Designing a helical minibinder for translation initiation factor IF-3

This site on translation initiation factor IF-3 mixes greasy side chains with basic residues and polar loops, so a binder must cover nonpolar surface without stranding hydrogen-bonding groups. All structures are computed, and each effect comes from comparing predicted interfaces, not from measurement.

Target sequence: MLSEVNKISKNFAINQEIREKEVRLISSTGEQLGVVSGRDAQRMADEAELDLVMISPNAKPPVCKIMDYGKFIYEQSKKEKEAKKKQKVISVKEIRVSPTIEKHDLEIKAKNAKKFLEAGDKVKITVRFRGREAEHSHVGVKILDSFLAQLEEVCSVEKPAKLEGRNMIMILAPKKA

Starting binder sequence: SEEEEEEQYILMIYPFIDIVLQSIKSGKAEKNIEFLIEVLAEEIKDKEKFEEFKEEFLEILKEELEEAEEEEEEQ

The predicted pose of the binder on its target:
């Protein structure tokens, strides 16, 4: 589908889309050229074999820059792809506990969760109820509160504790520090 | 939406950074910084948002300038 390609060029008016009578023009090398007519600005861009790009439409007069717009958009798209690659390295680590978990064992699991969060991973902590245990879901809330209290300095709650069927699930994300 | 508005402001900052970096050799970077801050004030009427994006513009610029200095020292 070609609709995604159309999004890449949406954010700035360029060339013949710029119909303002006057613009404040910045050269391809970053020099302020002052207030010029939109017609003169376009002529200067054409003579340089570059584009006229309106970078600030609500300024008075609007601000335009002469640049290679296709190169600018390509470089921005490349930066976005690199950021998404880094996000894919971040994984979600699941830690499961029973509603009958002992305090010492919970502390061990919290230490493991801390290591994951310090490494930049998300943590999905699950309290799994079996049989009649689901009738006592408040026990899961207490366990997850105690678990979270040990991790407050290294995480934020992305998804608060919620009973989903027989599983009470909380998702923690690393703090951006 | 507010998220779309903020994305537009962030996208506007990047050509501002290019303008300043392009003008370092000519000694006009400080003049361009002052001009672009005035442009941000005209674009972003909400005073709290203006200060937020002004700070983001200056922070990104600081990082780009520090990278340029580190490259010179490594040579």
């Amino acid at each position: 589908m070609l609709s995604e390609v159309n999004k890449i060029s949406k954010n700035f008016a360029i060339n013949q889309e710029i119909r303002e009578k006057e613009v404040r023009l910045i050269s391809s090398t970053g020099e302020q050229l002052g207030v010029v007519s939109g017609r003169d600005a376009q002529r200067m861009a054409d003579e340089a074999e570059l584009d006229l790009v309106m970078i600030s439409p609500n300024a008075k007069p609007p601000v335009c820059k002469i640049m290679d717009y296709g190169k600018f958009i390509y470089e921005q798209s490349k930066k976005e792809k690199e950021a998404k690659k880094k996000q894919k390295v971040i994984s979600v680590k699941e830690i499961r506990v029973s509603p009958t978990i002992e305090k010492h064992d919970l502390e061990i699991k919290a230490k493991n969760a801390k290591k994951f969060l310090e490494a930049g991973d998300k943590v999905k902590i699950t309290v799994r109820f079996r049989g009649r245990e689901a009738e006592h879901s408040h026990v899961g809330v207490k366990i997850l509160d105690s678990f979270l209290a040990q991790l407050e300095e290294v995480c934020s709650v992305e998804k608060p504790a919620k009973l989903e069927g027989r599983n009470m699930i909380m998702i923690l994300a690393p703090k951006k520090a | 939406s507010e998220e779309e508005e903020e994305e537009q402001y962030i996208l506007m900052i990047y050509p501002f950074i290019d303008i300043v970096l392009q003008s370092i050799k000519s000694g006009k970077a400080e003049k361009n910084i002052e001009f672009l801050i005035e442009v941000l004030a005209e674009e972003i009427k909400d005073k709290e948002k203006f200060e937020e994006f002004k700070e983001e513009f200056l922070e990104i610029l600081k990082e780009e300038l520090e990278e340029a200095e580190e490259e010179e020292e490594e040579q």

The binder's first helix initially lies against the target's strands and helix, while its second reaches the strands and neighboring loops. Each trial mutates the working design, the best one so far.

The first trial is I19A+N32F+F35Y. Binder I19 rests on target I26 and K65, binder N32 hydrogen-bonds to target G30 and Q32, and binder F35 covers target R24, I26, Q32 and V63. The mutations severely undermine the predicted interaction, leaving no reliable pose. Lost packing and lost hydrogen bonds could both contribute.

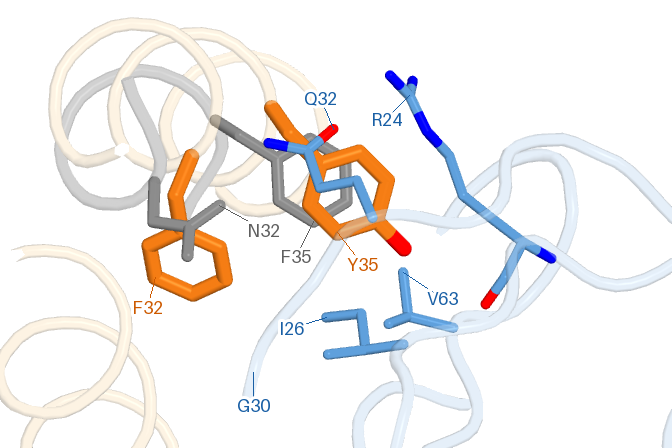
F35Y and N32F overlaid on the earlier pose near target R24, I26, G30, Q32 and V63, with old side chains gray, new ones orange and target residues blue. Here and below, any dashes link polar atoms that lie close in one sampled model; the text counts only contacts that most of the models share.

Next comes M12F+Q22F+K31R. Binder M12 and K31 only graze the target, whereas Q22 touches target T29 and hydrogen-bonds to the G30 backbone and K65. Predicted affinity declines steeply, and the model cannot place the binder with confidence. Phenylalanine cannot make glutamine's hydrogen bonds, though the other mutations may share the blame.

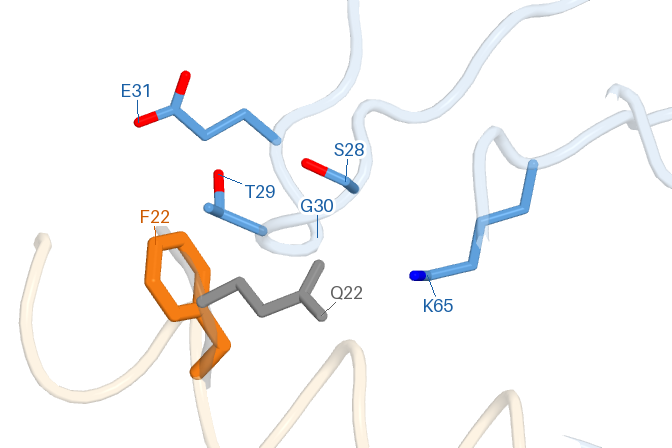
Q22F beside target S28, T29, G30 and K65.

In L11A+E34G+E43D, the original leucine touches target N11, E34 has no lasting contact, and E43 hydrogen-bonds to target S56 and N58. The combination may render the binder far less potent. Yet A11 touches target N11 and F12, D43 keeps the hydrogen bonds, and salt bridges appear elsewhere. The contacts do not explain the drop, although glycine could destabilize the second helix.

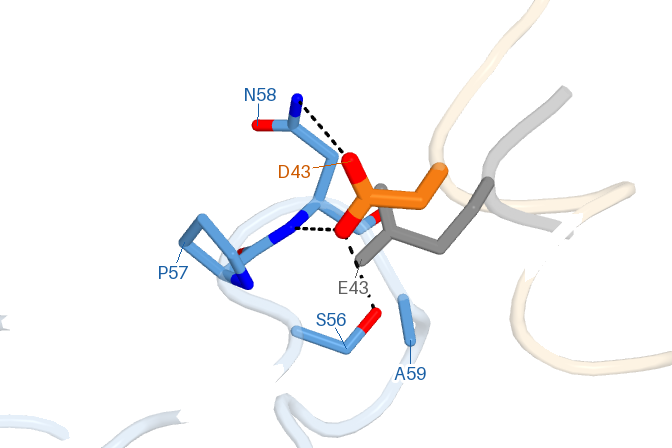
E43D beside target S56, P57, N58 and A59.

Q22Y changes only the glutamine that bonds to target G30 and K65. It is predicted to harm binding. Tyrosine merely brushes target S28, T29 and K65, and new contacts elsewhere do not compensate. A bulky ring seems poorly suited to this polar spot.

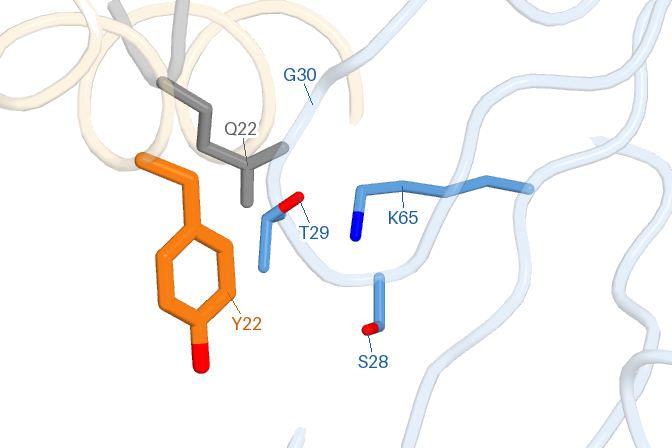
Q22Y beside target S28, T29, G30 and K65.

M12F+P15W+S23N replaces two lightly engaged binder residues and P15, which sits against target F12, I55 and F72. With these applied, binding is presumably much reduced. No dependable pose emerges. Tryptophan may overfill the space at binder position 15, but it is not tested alone.

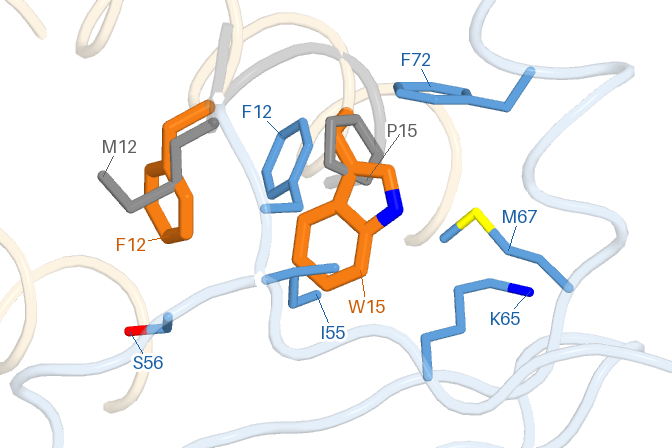
P15W and M12F overlaid on the earlier pose near target F12, I55, S56 and F72.

In M12L+D18N+V39I, binder M12 grazes target F12, I55 and S56, D18 grazes target F72, and V39 leans on target V63. The modelled interaction weakens. I39 also reaches target A59, but L12 no longer brushes target F12, and N18 has no lasting contact. These small shifts point to no single cause.

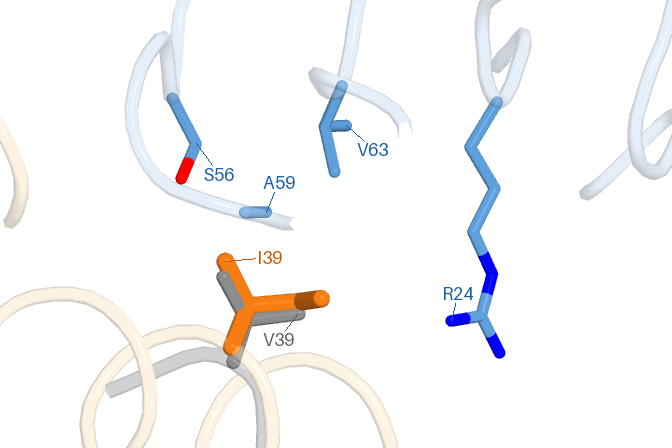
V39I near target R24, S56, A59 and V63, with the old binder overlaid on the new pose.

D18S+N32Y+E42D alters the aspartate near target F72, the asparagine bonded to target G30 and Q32, and the glutamate that touches target A59 and bonds to the K60 backbone. Predicted affinity falls far below that of the working design, and the pose becomes uncertain. Both trials with a ring at binder position 32 fare badly, suggesting that its amide matters, though neither isolates it.

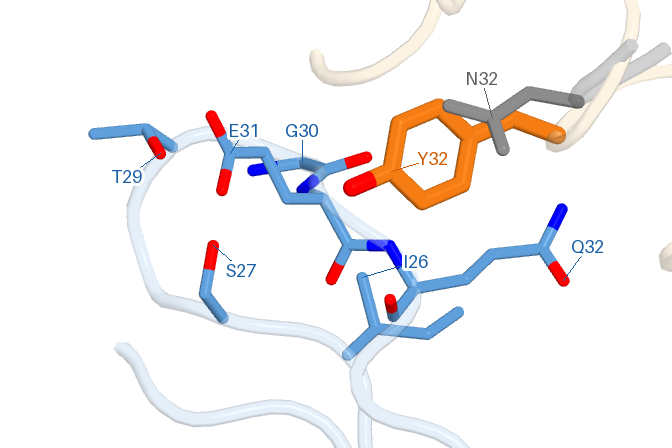
N32Y overlaid on the earlier pose near target I26, T29, G30 and Q32.

E43R replaces the second-helix acid that hydrogen-bonds to target S56 and N58. It may make the binder much less potent, and the model settles on no trustworthy arrangement. Arginine is longer, positive and a hydrogen-bond donor, so it probably cannot serve a loop that suits a carboxylate acceptor.

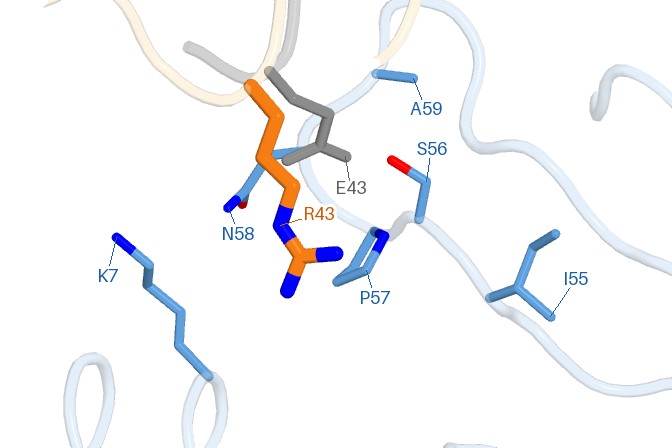
E43R beside target I55, S56, P57 and N58.

Q22D puts an acid in place of the glutamine bonded to target G30 and K65. For predicted binding, it is about inconsequential. D22 still touches target T29 and forms a salt bridge with K65, which plausibly offsets the lost backbone bond. The working design keeps glutamine.

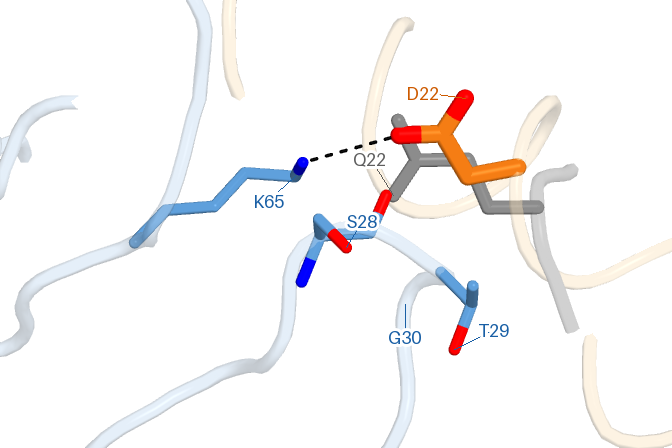
Q22D beside target S28, T29, G30 and K65.

Y14W+F16R+I19V changes three first-helix residues: Y14 lies on target Q76, F16 on I55, and I19 on I26 and K65. Binding is presumably greatly reduced, with no credible pose. Placing a charge against target I55 and trimming the contact with I26 could each disrupt nonpolar packing.

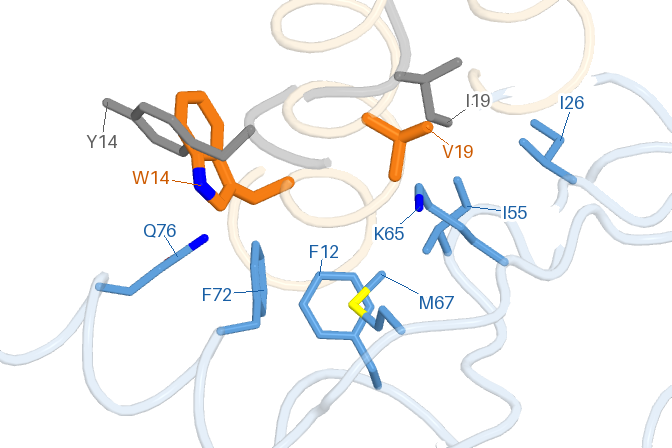
I19V and Y14W overlaid on the earlier pose near target I26, K65, F72 and Q76.

In Q8R+D18M+E43D, binder Q8 has no stable partner, D18 skims target F72, and E43 bonds to target S56 and N58. The predicted interaction is reinforced, and this becomes the working design. R8 reaches target P57, M18 lies against target K65, M67 and F72, and D43 holds S56 and the N58 backbone, although binder F35 leaves target V63. Methionine plausibly suits that largely nonpolar patch better than aspartate, but no mutation earns sole credit. E43D also appeared in a much poorer variant, so it is evidently tolerable without being sufficient.

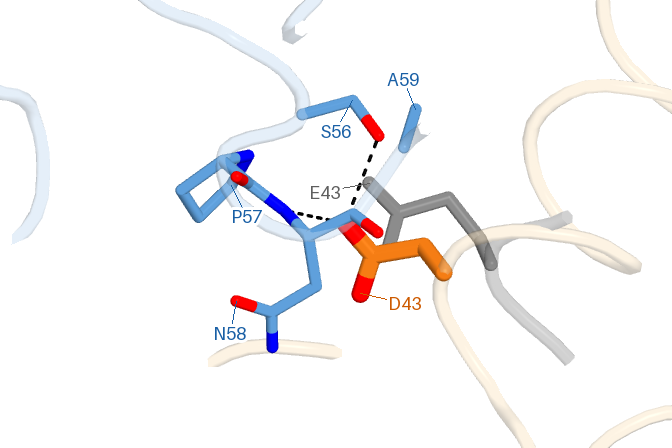
E43D beside target S56, P57, N58 and A59.

F16V+S23H+V39L replaces the phenylalanine on target I55, a serine with no persistent contact, and the valine on target V63. Predicted affinity drops sharply, and the binder's placement is unreliable. Valine may fall short of target I55, while leucine may crowd V63.

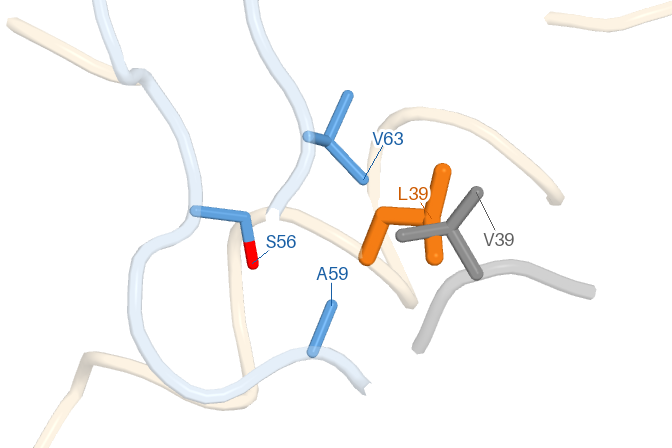
V39L beside target S56, A59 and V63.

Q22N shortens a glutamine that now touches target T29 and bonds to K65 and the S28 and G30 backbones. It may leave the binder far less potent, and no convincing pose results. Asparagine probably lacks the reach for this network, and, unlike the similarly short aspartate, has no charge to offer target K65.

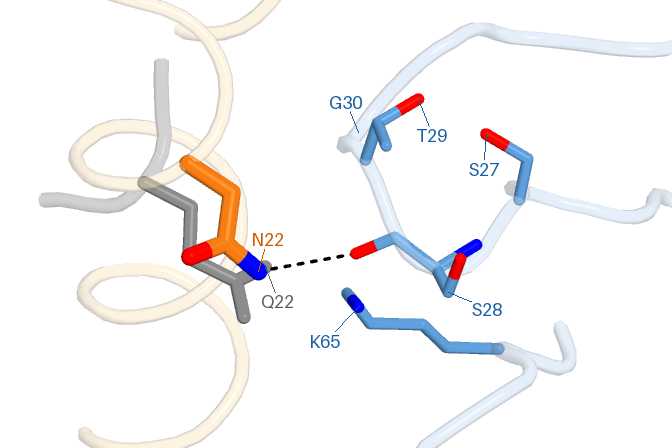
Q22N beside target S28, T29, G30 and K65.

In E7K+R8I+E67A, neither binder glutamate consistently touches the target, while R8 rests on target P57. The set is predicted to be very harmful to binding. None of the new residues holds a contact. Losing P57 may matter, as may removing two acids opposite a lysine-rich target, but the contacts scarcely account for so large a fall.

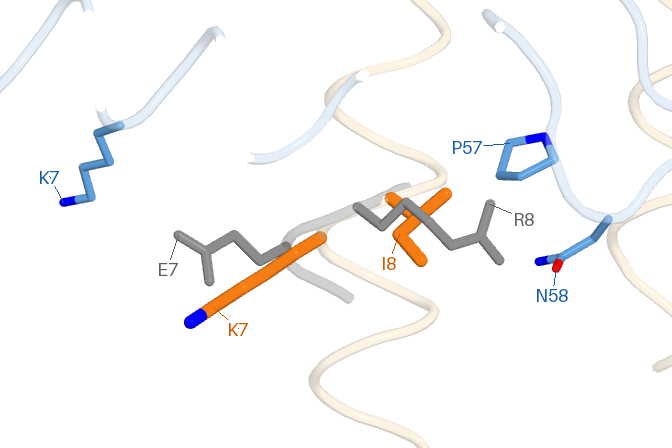
R8I and E7K near target K7, P57 and N58.

P15A replaces the first-helix proline lying against target F12, I55 and F72. With it applied, binding is presumably enhanced, and it joins the working design. A15 keeps target I55 and F72, and binder L11 now reaches target F72, I73 and Q76, although binder F35 loses target I26. Alanine restores a backbone NH and takes little room, which may let a more regular helix settle against the target.

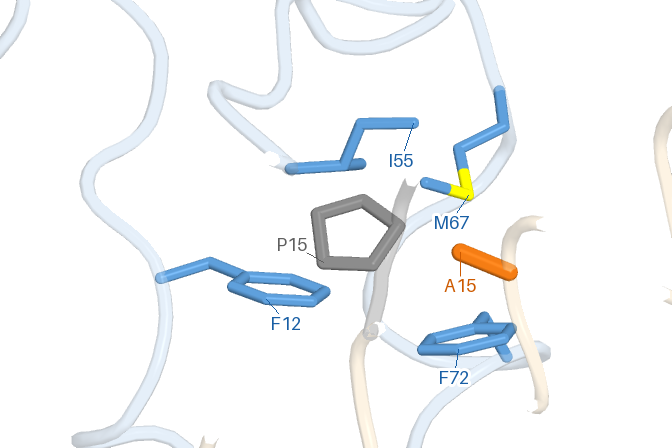
P15A beside target F12, I55, M67 and F72.

The best design overall is Q8R+P15A+D18M+E43D. It has a confidently modelled interface and is predicted to bind far better than the start.

Final binder sequence: SEEEEEERYILMIYAFIMIVLQSIKSGKAEKNIEFLIEVLAEDIKDKEKFEEFKEEFLEILKEELEEAEEEEEEQ

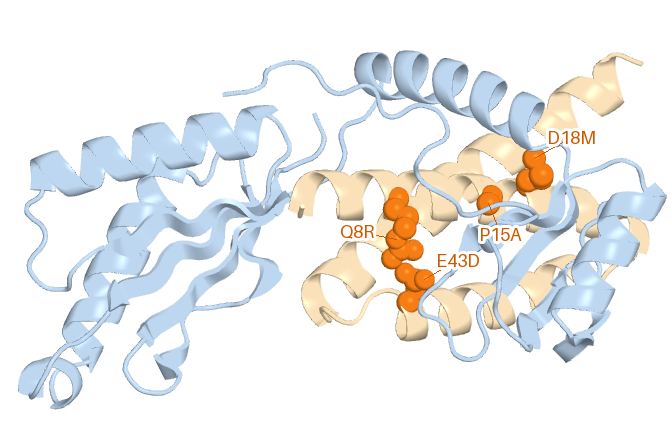
The final complex, with the target pale blue, the binder pale orange and side chains that differ from the start as orange spheres.

The predictions favor a first helix that lays nonpolar side chains across target F12, I26, I55, M67 and F72. Binder L11, Y14, F16, M18 and I19 supply that surface around a small, helix-friendly A15, while R8 touches target P57. On the second helix, F35 covers target R24 and Q32, and V39 meets V63.

Around this core, the models favor polar groups with the right reach and charge: glutamine or aspartate at binder position 22 for target K65, N32 for target G30 and Q32, E42 for the K60 backbone, and an acid at 43 for S56 and N58. Binder E64 adds a salt bridge to target K79. Single mutations argue against proline at 15, tyrosine or asparagine at 22, and arginine at 43. Rings at 32 and smaller residues at 16 or 19 also look unfavorable, though that evidence comes only from combined mutations.